Side-chain changes in a minibinder for germin-like protein 1

The target was the cupin type-1 domain of germin-like protein 1 from Brassica napus: FSLGTPGNTTNIISAAVTPGFVAQFPALNGLGISTARLDLAPKGVIPMHTHPGASEVLFVLDGSITAGFISSANSVYVQTLKPGQVMVFPQGLLHFQINAGKTPAAALVTFSSASPGLQILDFALFANTLSTELVSATTFLPPATVK

The starting design was a minibinder of 94 residues: DEREEMKQIIMGAARIAVNPGSSPNMQYMMIFGIAFAATEDPELALQAMVEEFVRLGDESLLPRMKKVIRDVYGNDAPGYIARFLKEAAELANQ

Structure prediction before any mutation:
Amino acid sequence: FSLGTPGNTTNIISAAVTPGFVAQFPALNGLGISTARLDLAPKGVIPMHTHPGASEVLFVLDGSITAGFISSANSVYVQTLKPGQVMVFPQGLLHFQINAGKTPAAALVTFSSASPGLQILDFALFANTLSTELVSATTFLPPATVK
Amino acid sequence: DEREEMKQIIMGAARIAVNPGSSPNMQYMMIFGIAFAATEDPELALQAMVEEFVRLGDESLLPRMKKVIRDVYGNDAPGYIARFLKEAAELANQ
């Protein structure tokens, strides 16, 4: 198994996540961990999301990455990381990664679960059966904005 | 199980992304989310967009769905569009 090949970043987010989950890496089965490779072209963005089932460790391989998370105390932790630098995202917390430079960036990520899960913030608010009325009432966003 | 849940989520996002009644910002947000999900599982994302297009049953949405596929798959989009069209036609005939 290898994560040595960069993902295709020629998309609207200019970024790619190449999974090393049990489906790609069967040796992980039953071990309680998983991994992935992040590739971010210049201006690349991994949108705001959570992993409900895992904490995550990010290790920068190349380039420069600004990564951050919002704690349960609503504190902001943002750092610009160079190769060899590490950041941790505690389980369930909102976090993101962005290319901070003008060259391609890459990182290895590891998860404290074989099934970290994925909750994309914009999908959780707007891409499900939750009614416009309930989203508006619980966020105080105008109904026209939620539509 | 998790894969089926993500498929349903992508289907909802695709519906919004192609809906002319959704605001441009909402459409872009959905496309960005689909692109993120598709980098992890490009086959699931394609399957979700095929199934949602057929479920909607509105051929006038085809140009919008092609735009989503171009944004999501970038340079790979021509092949994904060809597969989308074939698989949507096959599913519609079931």
């Amino acid at each position: 198994f290898s994560l040595g090949t960069p993902g295709n970043t020629t998309n609207i987010i200019s970024a790619a996540v190449t999974p090393g989950f049990v489906a790609q890496f069967p040796a992980l089965n039953g071990l309680g961990i998983s991994t992935a490779r992040l590739d971010l072209a210049p201006k690349g963005v991994i949108p705001m999301h959570t992993h409900p089932g895992a904490s995550e460790v990010l290790f920068v391989l190349d380039g420069s990455i600004t990564a951050g998370f919002i704690s349960s105390a609503n504190s902001v932790y943002v750092q610009t990381l160079k190769p060899g630098q590490v950041m941790v995202f505690p389980q369930g917390l909102l976090h993101f990664q962005i290319n901070a430079g003008k060259t391609p960036a890459a990182a290895l990520v590891t998860f404290s679960s074989a099934s970290p899960g994925l909750q994309i913030l914009d999908f959780a608010l707007f891409a499900n059966t939750l009614s416009t009325e309930l989203v508006s009432a619980t966020t105080f966003l105008p109904p026209a904005t939620v539509k | 199980d998790e894969r089926e849940e993500m498929k349903q989520i992508i289907m909802g996002a695709a519906r919004i992304a192609v809906n002319p009644g959704s605001s441009p910002n909402m459409q872009y947000m959905m496309i960005f989310g689909i692109a993120f999900a598709a980098t992890e599982d490009p086959e699931l994302a394609l399957q979700a967009m095929v199934e949602e297009f057929v479920r909607l049953g509105d051929e006038s949405l085809l140009p919008r769905m092609k735009k989503v596929i171009r944004d999501v798959y970038g340079n790979d989009a021509p092949g994904y569009i060809a597969r989308f069209l074939k698989e949507a036609a096959e599913l519609a005939n079931q």

The site was largely hydrophobic. The binder's first helix lay against target Leu118, Phe123 and Ala127. Its second helix ran from target Lys147, past Phe126 and Asp122, to the strand carrying Ala16 and Val17, while its fourth helix and the residues just after it met a target loop between Asn8 and Ile13. All structures here were computed, and every gain or loss in binding was a prediction rather than a measurement. Each mutant was built on the best design so far, the incumbent, and compared with it.

The first mutant, I16F+M26I, was a poorer predicted binder than the start. In the first helix, binder Phe16 kept the contact with target Ala127 and added Phe126. In the second, Met26 had reached target Phe126, Val146 and Lys147, whereas the shorter, branched isoleucine reached only Phe126. That lost reach may have been the cost, but the two mutations were not separated.

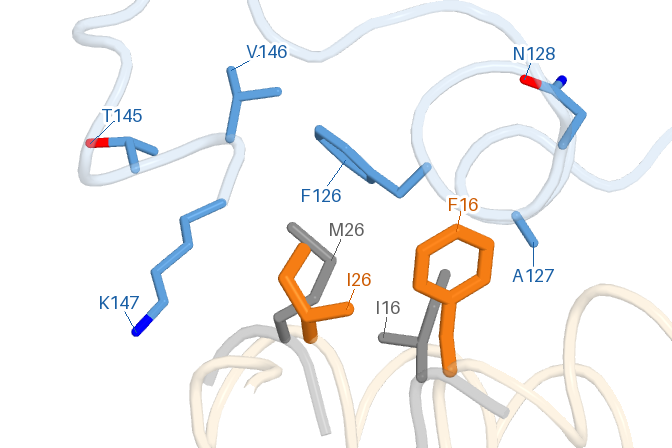
I16F+M26I near target Phe126, Ala127, Val146 and Lys147, with old side chains gray, new ones orange and target residues blue. In every panel, a dashed line is a polar contact in that particular model; the text goes by what most predictions agree on, which may be fewer bonds.

E40M+D76E outperformed the start in silico and became the incumbent. Binder Glu40, in the second helix, had placed a charged side chain against target Val17; methionine kept that contact and extended to Leu118, plausibly a better match for nonpolar neighbours. In the fifth helix, Glu76 gave up the hydrogen bond that aspartate had made to target Asn8, but binder Asn75 formed one instead. Binder Ser23 also gained a backbone hydrogen bond with target Lys147. Either mutation could have supplied the benefit.

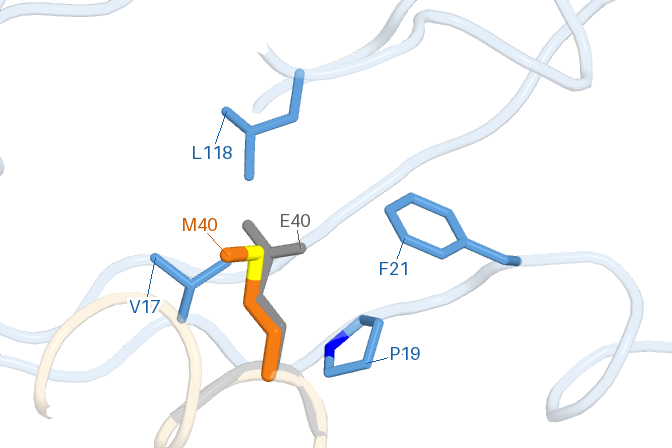
E40M beside target Val17, Pro19, Phe21 and Leu118.

M26E gave a far poorer predicted binder. The mutant could not be placed reliably on the target, so there were no new contacts to read. Methionine had rested against target Phe126, Val146 and Lys147, and a carboxylate probably suited that mostly nonpolar surface badly, despite the nearby lysine.

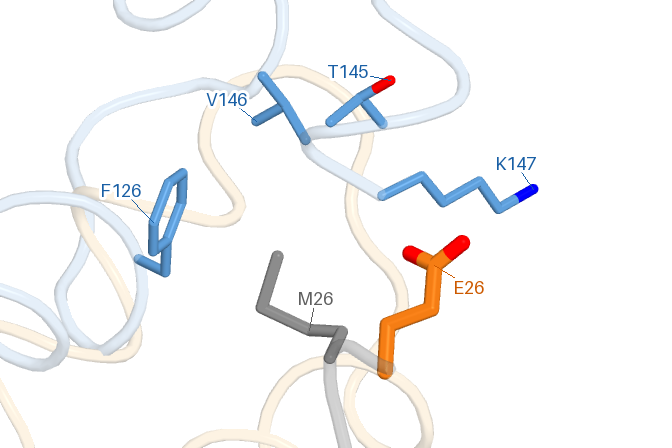
M26E laid onto the earlier design's pose, with target Phe126, Val146 and Lys147.

A13G+M26A underperformed in silico by a wide margin. Binder Ala13, in the first helix, had sat against target Phe123, which glycine only grazed. Ala26 lost target Phe126 and Val146 and scarcely reached Lys147. Both mutations removed nonpolar surface, and glycine also tends to destabilize helices, so either or both may have been responsible.

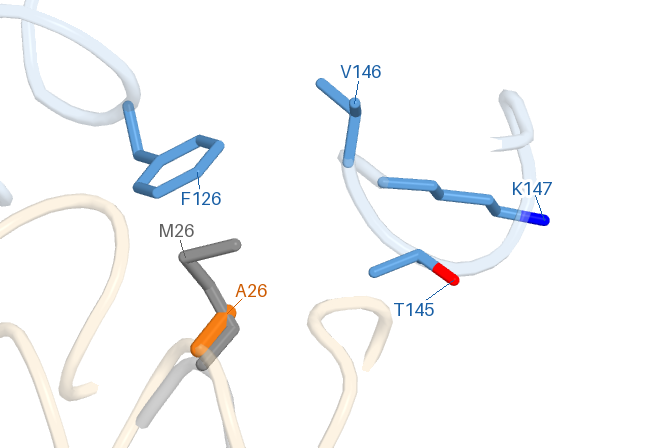
M26A beside target Phe126, Thr145, Val146 and Lys147.

With A35Y, the design became a much poorer predicted binder. The small Ala35, in the binder's second helix, had fitted against target Ile13, and the tyrosine mutant yielded no dependable model of the complex. A likely reading was that the helix passed too close to the target loop to admit a ring.

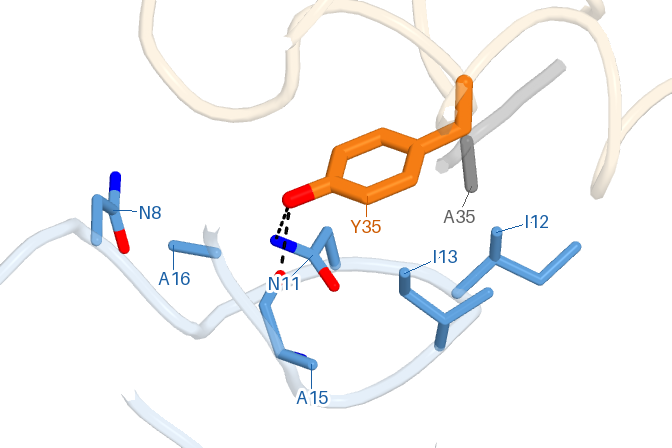
A35Y near target Asn11, Ile12, Ile13 and Ala15.

M29R was a better predicted binder and took over as the incumbent. Binder Met29, in the second helix, had touched target Asp122 and Phe126 without offering the aspartate a polar partner. Arginine stayed against Asp122 and formed a salt bridge with it. The mutation came alone, so the gain belonged to it, most plausibly through that pairing of charges.

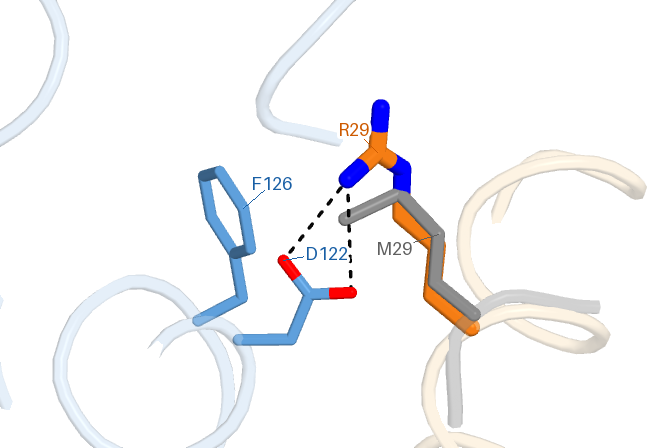
M29R beside target Asp122 and Phe126.

Next, T39Q+N75E underperformed the incumbent in silico. Like the threonine before it, binder Gln39 in the second helix touched target Ala16 and hydrogen-bonded to the backbone of Val17. It also leaned on Val17, with which binder Phe36 lost contact. In the binder's loop, Glu75 lacked the asparagine's hydrogen bond to target Asn8. Crowding at the strand and the missing bond were both possible causes.

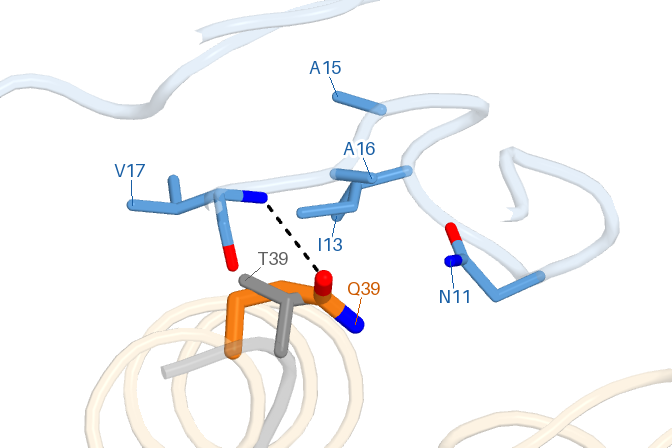
T39Q beside target Ala15, Ala16 and Val17.

D71L left predicted binding essentially unchanged and was not kept. At this position in the binder's fourth helix, aspartate and leucine both lay against target Ile12 and shared a backbone hydrogen bond with it. A bond between main chains does not need a particular side chain, which may explain the tolerance.

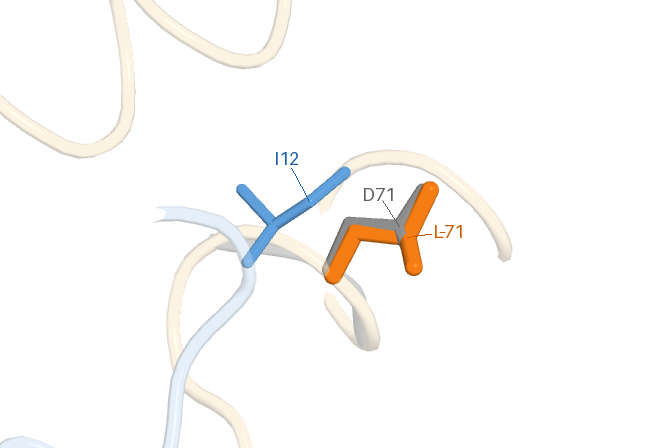
D71L beside target Ile12.

F32R came out about level in silico, so the incumbent stayed. Binder Phe32, in the second helix, had touched target Ile12, Ile13, Val45 and Pro47, and arginine retained only Ile13. The ring apparently contributed less than its contacts suggested.

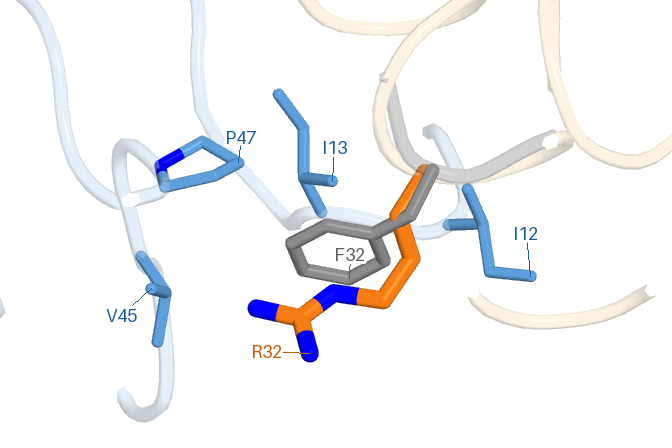
F32R among target Ile12, Ile13, Val45 and Pro47.

I31A+F32S outperformed the incumbent in silico, and both mutations were carried forward. Binder Ile31 had rested on target Ile12, next to Phe32, and the small replacements only brushed that loop. Binder Ala35 shifted from target Ile13 to Asn11, and binder Asn75 rearranged its hydrogen bonding with target Thr10. The lost packing did not explain a gain. Less bulk may have let the loop settle more comfortably, though neither mutation could be credited alone.

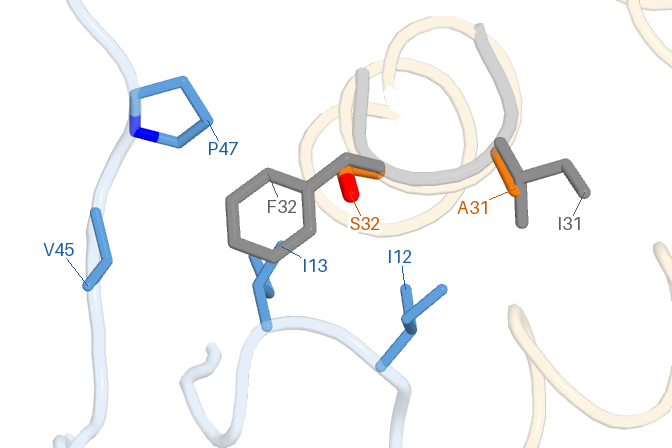
I31A+F32S near target Ile12, Ile13, Val45 and Pro47.

M30Y made a far poorer predicted binder. Binder Met30, in the second helix, had nestled among target Asp122, Phe123 and Ala127. Tyrosine left Asp122, reached Phe126 and hydrogen-bonded to the backbone of Phe126 and Ala127. Meanwhile binder Met26 lost target Phe126, and binder Ser23 lost its hydrogen bonding to target Lys147. The ring seemed to win its contacts at its neighbours' expense.

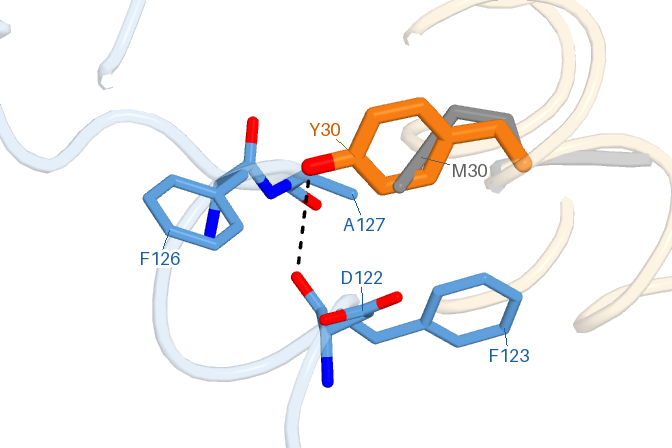
M30Y among target Asp122, Phe123, Phe126 and Ala127.

In silico, G21M+M30V underperformed. Gly21, in a binder loop, had only skimmed target Lys147, and methionine there found no lasting partner. Val30 kept target Ala127 but lost Asp122 and Phe123, although binder Ile34 now touched Phe123. Valine was probably too short for the space, but replacing a flexible loop glycine could also have mattered.

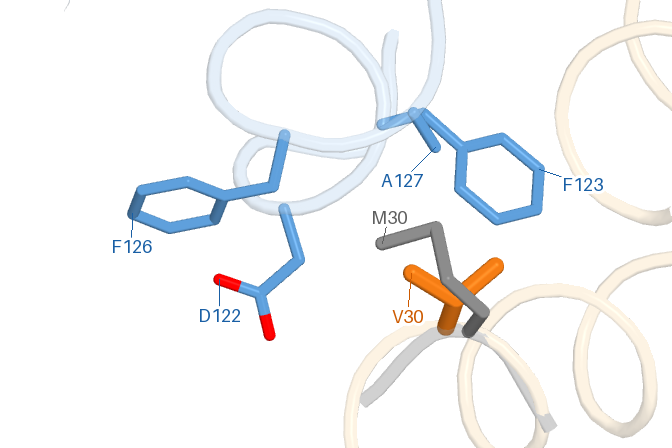
M30V among target Asp122, Phe123, Phe126 and Ala127.

I9M+S23A was neither a better nor a poorer predicted binder, and it was not retained. In the first helix, binder Met9 added target Leu118 and Ile120 to the isoleucine's contact with Phe123, while binder Met6 lost Leu118. In the following loop, Ala23 gave up the serine's hydrogen bonding to target Lys147. Gains and losses may have cancelled, or each may have been minor.

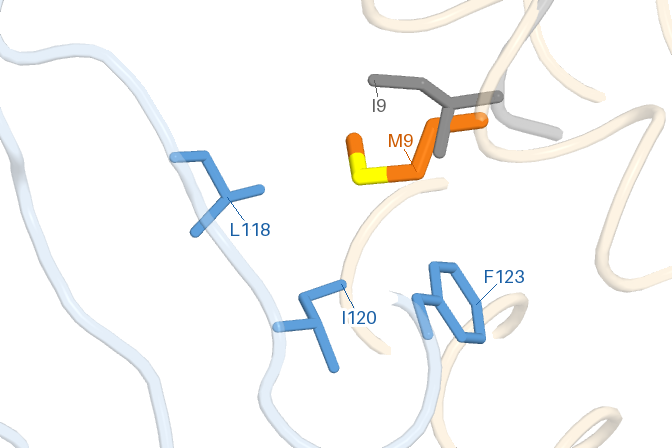
I9M beside target Leu118, Ile120 and Phe123.

M30W underperformed heavily in silico. Like tyrosine, tryptophan exchanged target Asp122 for Phe126, and again binder Met26 lost Phe126 and binder Ser23 lost its bonds to target Lys147. The same pattern from two separate single mutations strengthened the inference that a large ring here disturbed the adjoining interface.

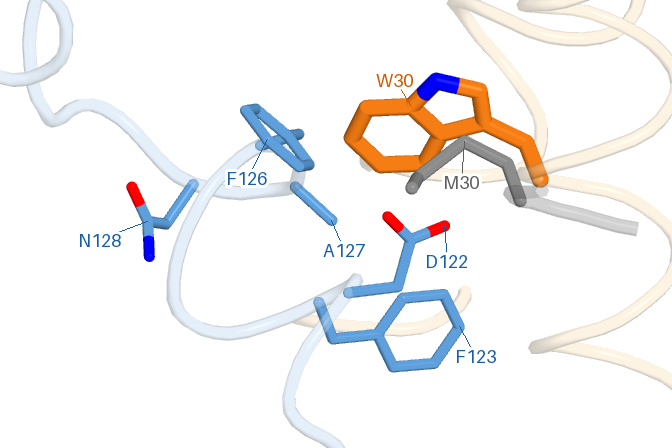
M30W among target Asp122, Phe123, Phe126, Ala127 and Asn128.

D1S+M26L roughly matched the incumbent in silico and did not replace it. The binder's first residue made no stable contact with the target in either form. Leu26 lost target Val146 but held Phe126 and Lys147, whereas isoleucine had held only Phe126. Spanning those two residues with a nonpolar side chain may have been enough.

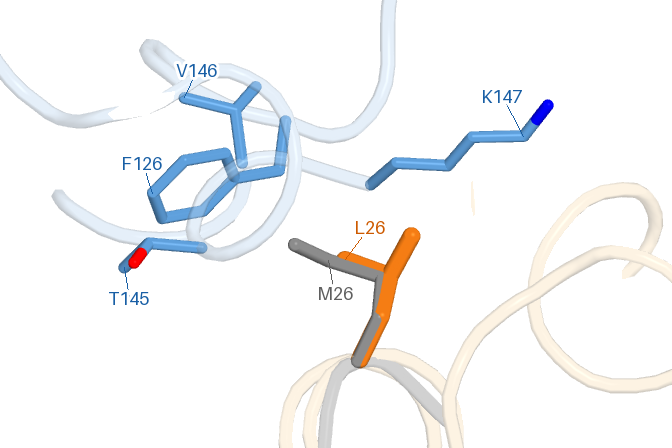
M26L beside target Phe126, Thr145, Val146 and Lys147.

The best design overall carried M29R+I31A+F32S+E40M+D76E. It was a far better predicted binder than the start, and its interface was modelled with confidence.

Its sequence was: DEREEMKQIIMGAARIAVNPGSSPNMQYRMASGIAFAATMDPELALQAMVEEFVRLGDESLLPRMKKVIRDVYGNEAPGYIARFLKEAAELANQ

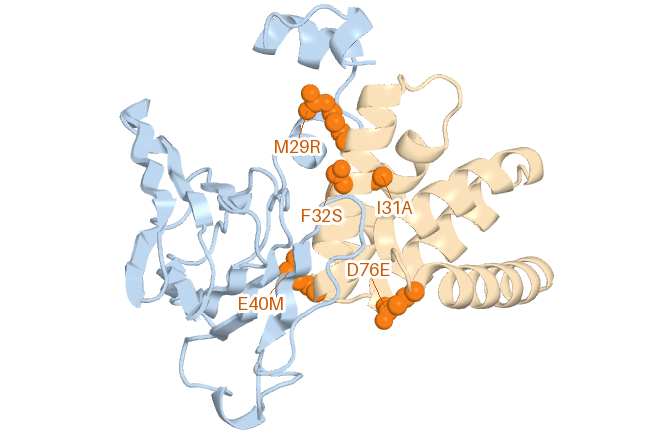
The whole final complex, with the target pale blue, the binder pale orange and the side chains that differ from the start as orange spheres.

For this target, the predictions favored an interface centred on the binder's second helix, with flexible, nonpolar side chains of moderate size. At binder position 26 that meant methionine, or apparently leucine, reaching target Phe126 and Lys147. At position 30 it meant methionine against target Asp122, Phe123 and Ala127. Beside these, they favored arginine at 29 to pair with target Asp122. Small residues at 31, 32 and 35 suited the target loop around Ile12, and methionine at 40 suited target Val17, although the gains involving 31, 32 and 40 came from paired mutations.

The best design also kept binder Ile9 and Ala13 on target Phe123, and hydrogen bonds from binder Thr39, Asp71 and Asn75 to the backbone of target Val17, Ile12 and Thr10, respectively. Binder Phe36 sat among target Val17, Ile46, Pro47, His49, Leu118 and Ile120, but it was never varied, so its importance was inferred from the structure alone. The predictions argued most clearly against aromatic rings at binder positions 30 and 35 and a negative charge at 26, and, with less certainty, against trimming the side chains at 13, 26 and 30.